The starting design is a 68-residue helical minibinder that rests its third and fourth helices against a DUF1579 domain-containing protein from Micrococcaceae. Its structures and all the binding effects described here are predictions from evaluating modelled interfaces, not measurements.

Target: MAREPEPALEQLDVLVGDWETSIPGAETRGRTTFEWLEGGGFLIQRSTVERPEYPNSVSIIGATGSDGAFQQHYYDSRGVARIYDITLKDNVLTLFRDGPDWPQRFVGRFSEDGNTITARLERGTYPGGPLEHDFDMLYTRVTPQHGQIPGPVGT

Starting binder: MSEKEKKAKKIIKDFLRENPKYLGSSYLAHAQLTEAFKENGLNVTENEFYKYYLEVRAEVLKELREQQ

At the start of helix 3, the binder's Ser25, Ser26 and Tyr27 hydrogen-bond to the target's Asp134, while Tyr27, Leu28 and Ala31 cover a largely hydrophobic patch around target Ile23, Tyr54 and Phe135. On helix 4, Glu46 pairs with the target's Arg78 and Arg82, Asn47 bonds to its Asp101 and Trp102, Tyr50 and Leu54 lie near its Thr125, and Arg57 pairs with its Glu132. Each step changes the template, the best design so far.

Carrying S26A, H30N and E46Q, the binder is predicted to interact far more weakly than the template, and it finds no reliable placement. His30 had no stable contact, but Glu46 formed salt bridges with the target's Arg78 and Arg82. Losing that charge is a plausible cost, though the three changes cannot be separated.

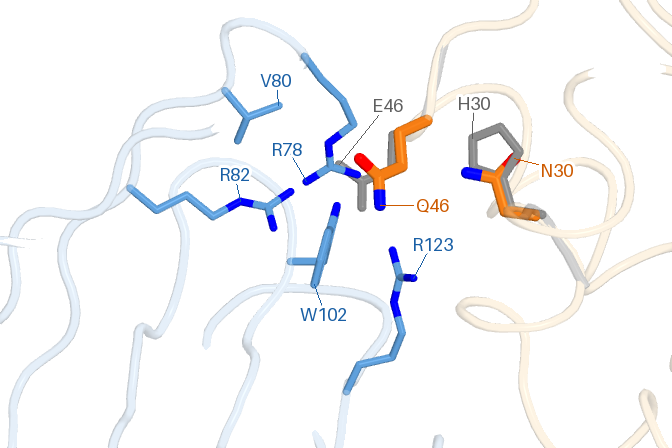
E46Q and H30N overlaid on the earlier pose near target Arg78, Arg82 and Trp102, with old side chains gray, new ones orange and target residues blue. Dashes in these pictures mark polar contacts in a single prediction; the text counts only contacts that most of the models share.

With S26D, modelled binding is looser, and the pose is uncertain. Ser26 bonds through its backbone to the target's Asp134, so an aspartate here may bring two negative charges too close.

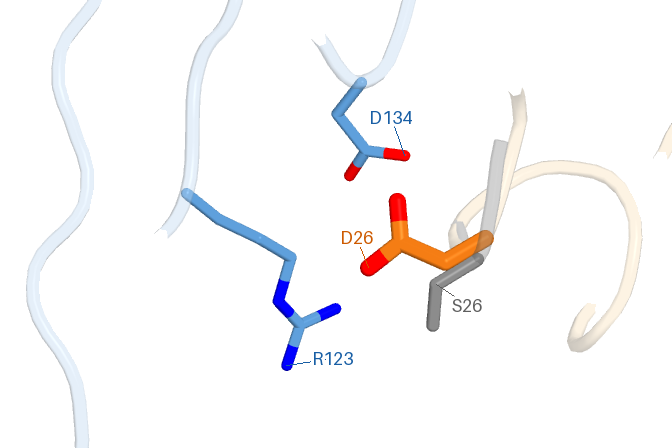
S26D overlaid on the earlier pose, with target Arg123 and Asp134.

With S26A, Y50Q and L61R included, the binder is expected to outbind the template. Ala26 keeps the backbone bond to target Asp134. Tyr50 lay against the target's Arg123 and Thr125 and bonded to the Gly124 backbone; the slimmer Gln50 instead touches Trp102 and hydrogen-bonds to Arg123. Arg61, like the leucine before it, has no steady partner. Elsewhere, Tyr27 gains contact with target Ile23, and Glu46 fits against Arg78 and Val80. The credit belongs to the set, which becomes the template.

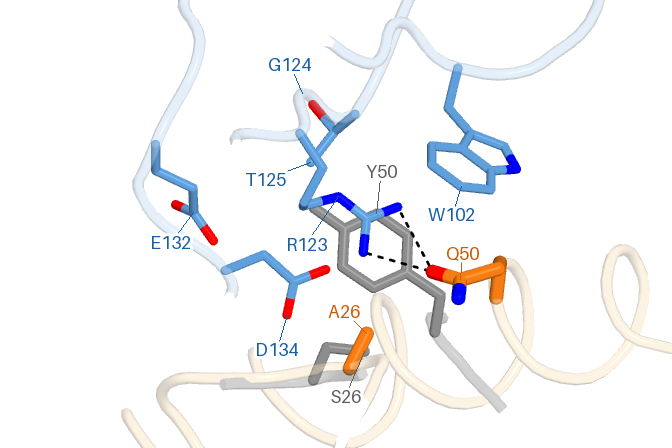
Y50Q and S26A, with target Trp102, Arg123, Gly124, Thr125 and Asp134.

The A31P variant shows much poorer predicted binding. Proline touches the target's Glu53 and Tyr54 just as alanine did, so the contacts don't explain the loss. It may strain helix 3, since it lacks the amide hydrogen used in helical bonding.

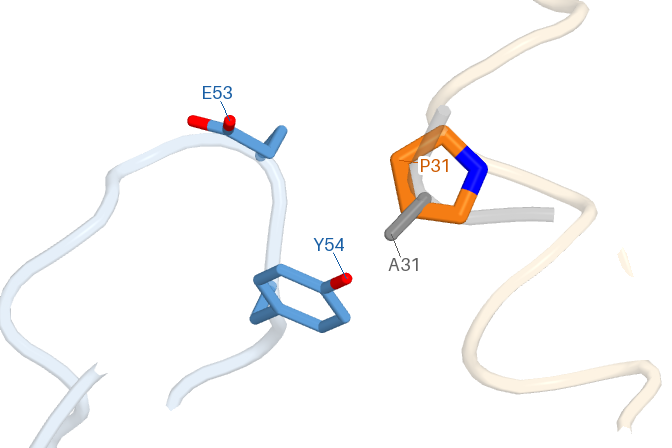
A31P, with target Glu53 and Tyr54.

Carrying L28V, E46W and Q50L, the binder forms a far weaker computed interaction, with no dependable pose. Valine shortens the side chain reaching target Gly25, Ala26 and Tyr54, while tryptophan and leucine replace polar partners of the target's arginines. Any of these could be responsible.

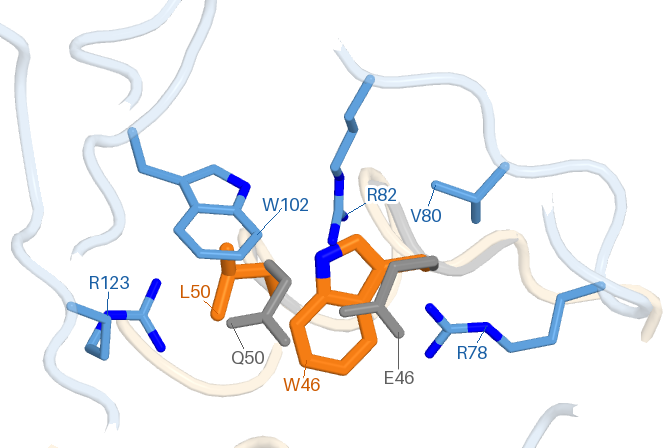
E46W and Q50L overlaid on the earlier pose, with target Arg78, Arg82, Trp102 and Arg123.

Q32P, E46I and L54W together are predicted to bind much more loosely, and the binder's position is unresolved. Gln32 only grazed the target, but proline could disturb its helix. Isoleucine cannot pair with target Arg78 or Arg82, and tryptophan may crowd the spot where Leu54 met Arg123 and Thr125.

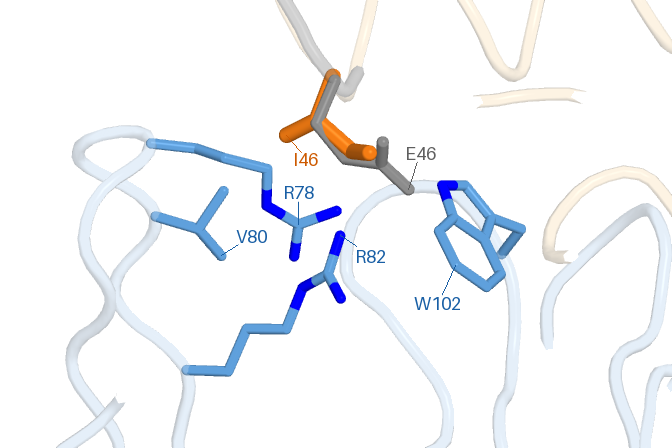
E46I overlaid on the earlier pose, with target Arg78, Val80, Arg82 and Trp102.

As long as L54V is included, the binder is expected to outperform the template. Valine keeps the contact with target Thr125 and gives up Arg123, which now touches the binder's Ala26. The smaller side chain may let the helices settle more closely, even though binder Arg57 comes near the like-charged Arg123. Val54 is carried forward.

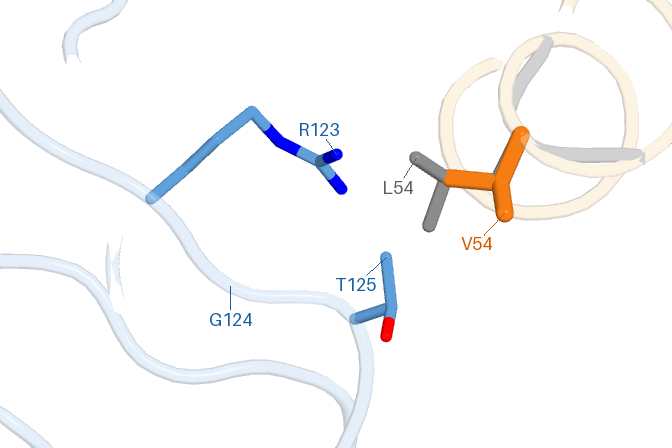
L54V, with target Arg123, Gly124 and Thr125.

The E46Q variant shows far poorer modelled binding. Glu46 had a salt bridge to target Arg78 and touched Val80; glutamine touches Val80 and Trp102 and hydrogen-bonds to Arg82, and the whole pose shifts. In this template the charge pair seems to help hold the binder in register.

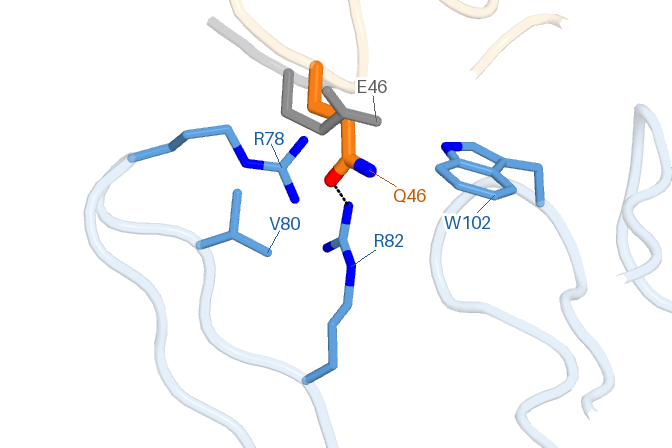
E46Q, with target Arg78, Val80, Arg82 and Trp102.

Carrying L28V, Q50K and V54I, the binder has a much weaker predicted interaction and no settled orientation. Lysine puts a positive charge where Gln50 bonded to target Arg123, valine shortens the reach toward target Tyr54, and isoleucine adds bulk beside Thr125. Their separate costs are unknown.

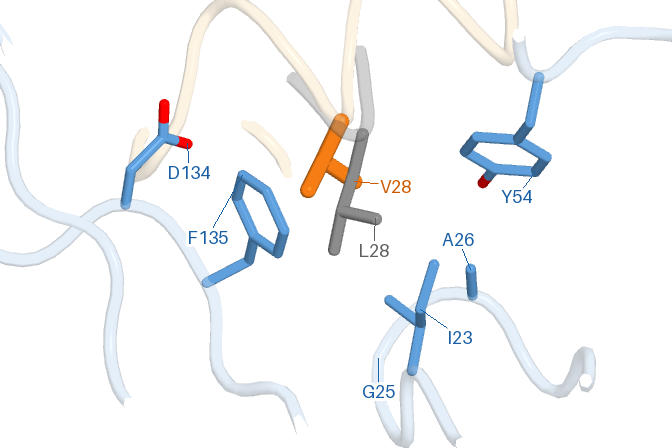
L28V overlaid on the earlier pose, with target Ile23, Gly25, Ala26, Tyr54 and Phe135.

With N47D, computed binding is tighter. Asn47 was hydrogen-bonded to the target's Arg82 and Asp101; aspartate makes a salt bridge with Arg82 and a hydrogen bond to Trp102. That apparently outweighs having the negative Asp101 nearby, and Asp47 joins the template.

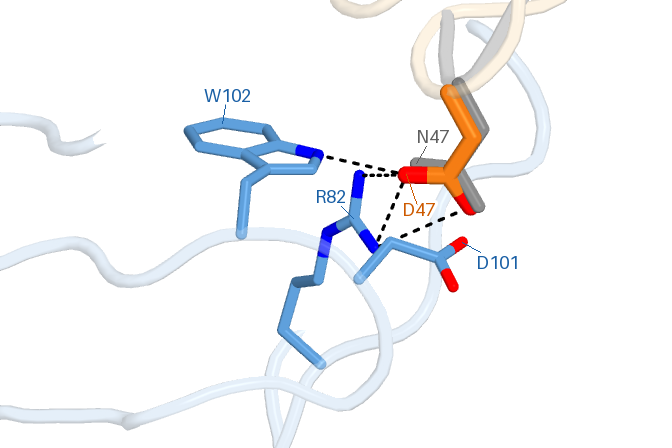
N47D, with target Arg82, Asp101 and Trp102.

With E46Q made on this new template, the binder is expected to underperform by a wide margin, and it cannot be placed reliably. Glu46 now rests against target Arg78, Val80 and Trp102 without a salt bridge, so no broken ion pair explains the result. Longer-range attraction to the arginines may still matter.

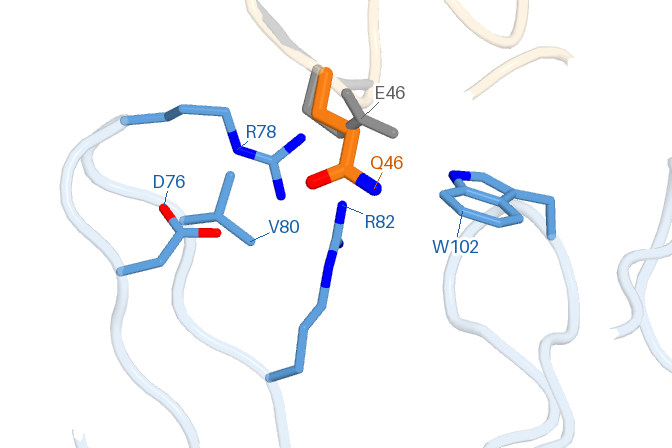
E46Q overlaid on the earlier pose, with target Arg78, Val80, Arg82 and Trp102.

The L28F, T34K and E46D variant shows much poorer predicted binding, without a trustworthy pose. Phenylalanine may be too large for leucine's place by target Tyr54, and aspartate keeps the charge at binder position 46 but shortens its reach. Thr34 only brushed target Glu53. No single cause is isolated.

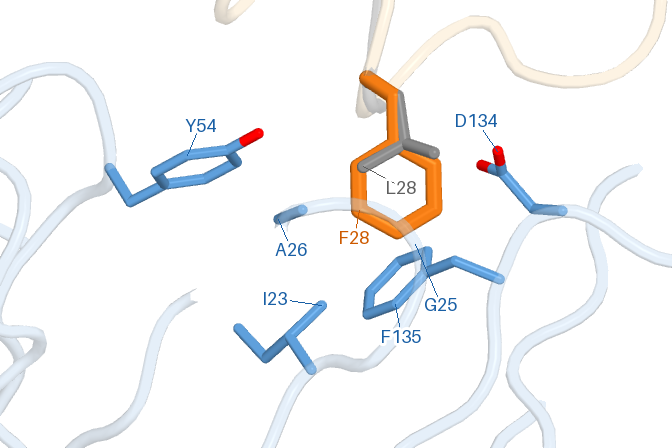
L28F overlaid on the earlier pose, with target Ile23, Gly25, Ala26, Tyr54 and Phe135.

Carrying A31P, the current template forms a far weaker modelled interaction. Contact with the target's Glu53 and Tyr54 again survives, which suggests a backbone cost in these surroundings.

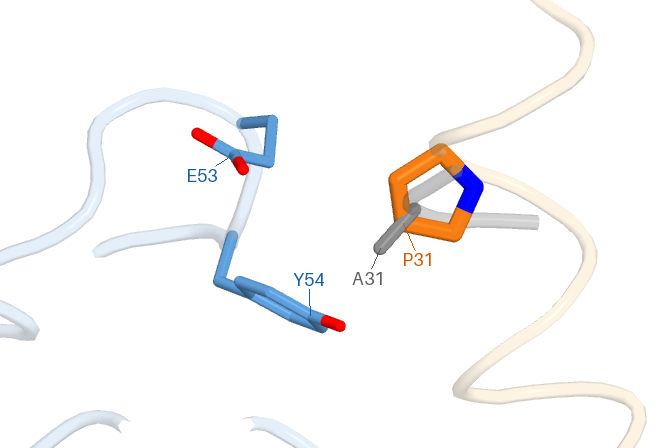
A31P, with target Glu53 and Tyr54.

With L28A, the binder is predicted to hold the target much more loosely, and no clear pose emerges. This change isolates Leu28. A methyl group probably cannot fill the space against target Gly25, Ala26 and Tyr54, leaving that hydrophobic patch poorly covered.

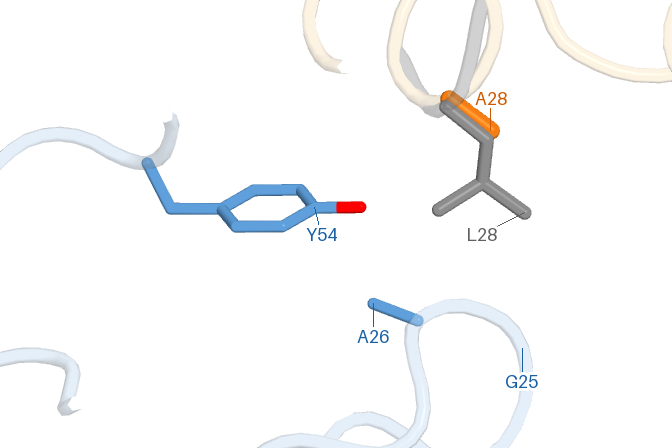
L28A overlaid on the earlier pose, with target Gly25, Ala26 and Tyr54.

With G24S, S25N and A31R included, the binder is expected to fall far short of the template, and its placement is uncertain. Gly24 skimmed target His133 and Asp134, and Ser25 bonded to both the backbone and side chain of Asp134. Larger residues could distort this turn, or arginine may not fit where Ala31 met target Glu53 and Tyr54.

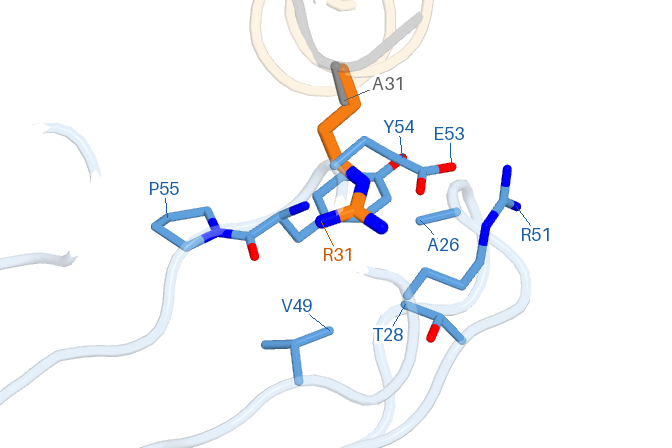
A31R overlaid on the earlier pose, with target Arg51, Glu53, Tyr54 and Pro55.

The E18K variant shows essentially unchanged predicted binding. Neither residue at this helix 1 position makes steady contact with the target, which probably explains why reversing the charge matters so little. The template keeps Glu18.

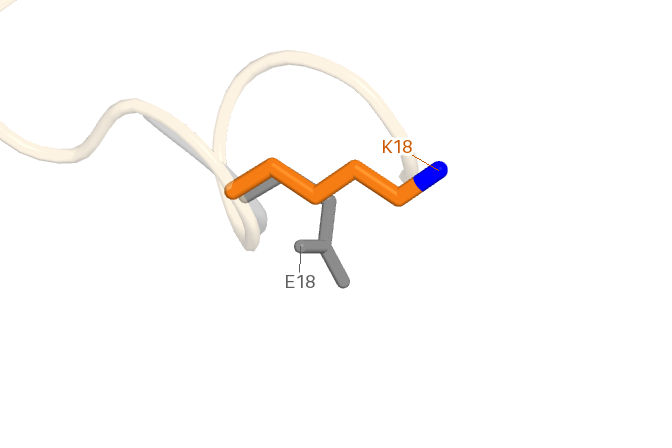
E18K, with no target residue close enough to be drawn.

Carrying D47G, the binder forms a much weaker computed interaction. The salt bridge to target Arg82 and the hydrogen bond to Trp102 disappear, leaving only slight contact with Asp101 and Trp102. This supports the value of the carboxylate, although glycine may also loosen helix 4.

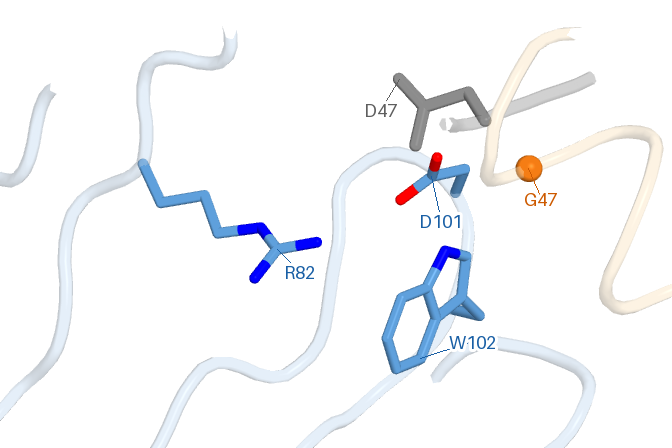
D47G, with target Arg82, Asp101 and Trp102.

A26S, D47N and Q50Y restore three starting residues, and modelled binding is far looser. Ser26 keeps its backbone bond to target Asp134 but loses Arg123, and Asn47 loses the Arg82 salt bridge. Tyr50 lies along Arg123, Gly124 and Thr125 without glutamine's hydrogen bond, while Glu46 leaves target Val80. The result agrees with the earlier gains without apportioning them.

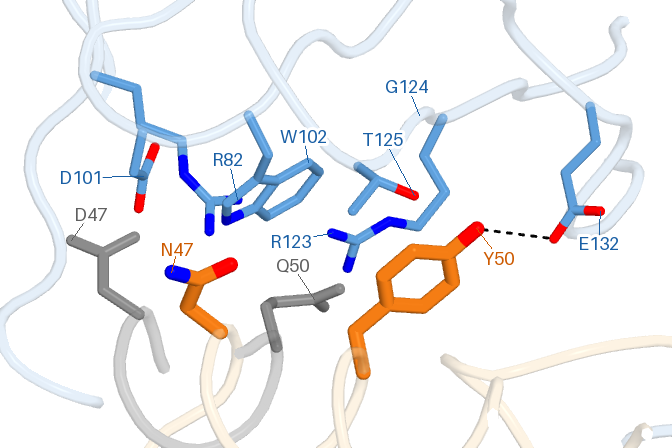
Q50Y and D47N, with target Arg82, Asp101, Trp102, Arg123 and Thr125.

As long as H30N, A31P and E46Q are all included, the binder is predicted to outbind the template. His30 grazed target Arg78, whereas Asn30 has no steady contact. Gln46 hydrogen-bonds to Arg78 and still rests against it and Val80, and Pro31 keeps alanine's contacts. Elsewhere, Gln50 gains a bond to the target's Gly124 backbone, Arg61 pairs with Glu132, and Arg57 no longer sits close to Arg123.

A31P and E46Q each did badly alone on this same template, and H30N with E46Q did badly alongside S26A on the starting design. I would infer that the three together allow a slightly different seating, but none can claim the gain individually. All three are kept.

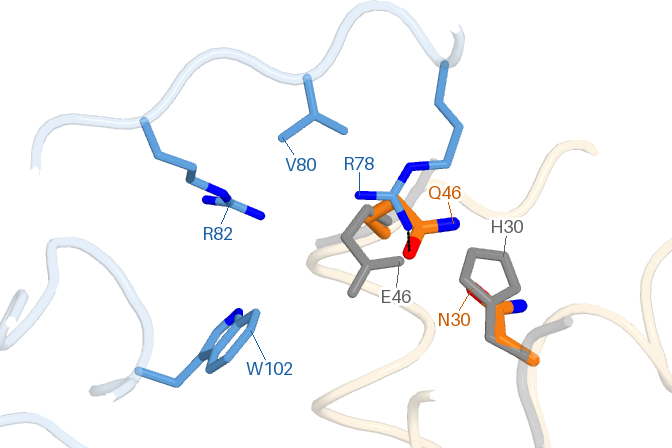
E46Q and H30N, with target Arg78, Val80, Arg82 and Trp102.

That design is the best of the run, with a confidently modelled interface and far better predicted binding than the start. It carries S26A, H30N, A31P, E46Q, N47D, Y50Q, L54V and L61R.

Final binder: MSEKEKKAKKIIKDFLRENPKYLGSAYLANPQLTEAFKENGLNVTQDEFQKYYVEVRAEVRKELREQQ

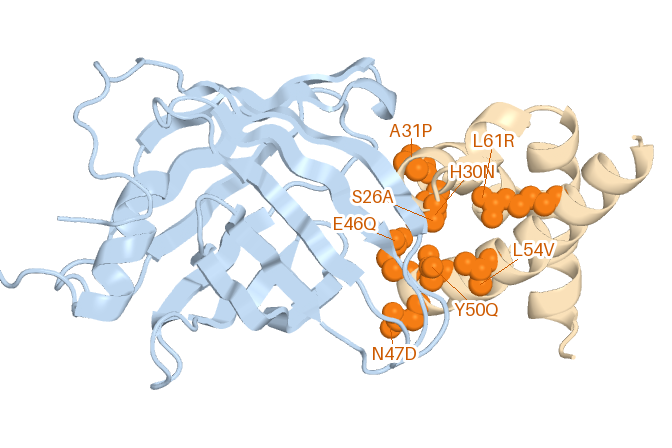
The whole final complex, with the target pale blue, the binder pale orange and side chains that differ from the start as orange spheres.

For this target, the predictions favor a hydrophobic grip from helix 3 and a mostly polar one from helix 4. On helix 3 and the turn before it, they favor Ser25 and a small, uncharged residue at 26 bonding to the target's Asp134, with aromatic Tyr27 and a full-length Leu28 covering the patch around target Tyr54. On helix 4, they favor aspartate at 47 for target Arg82 and Trp102, and a compact valine at 54 against Thr125. The best design also uses glutamine at 50 to bond with target Arg123 and Gly124, and arginines at 57 and 61 to pair with Glu132, though these were never tested singly.

The predictions argue against an acid at binder position 26, trimming Leu28 and removing the carboxylate at 47. Positions 31 and 46 depend on context: alanine and glutamate are the safer choices, while proline and glutamine are favored only together, in the design that also has Asn30.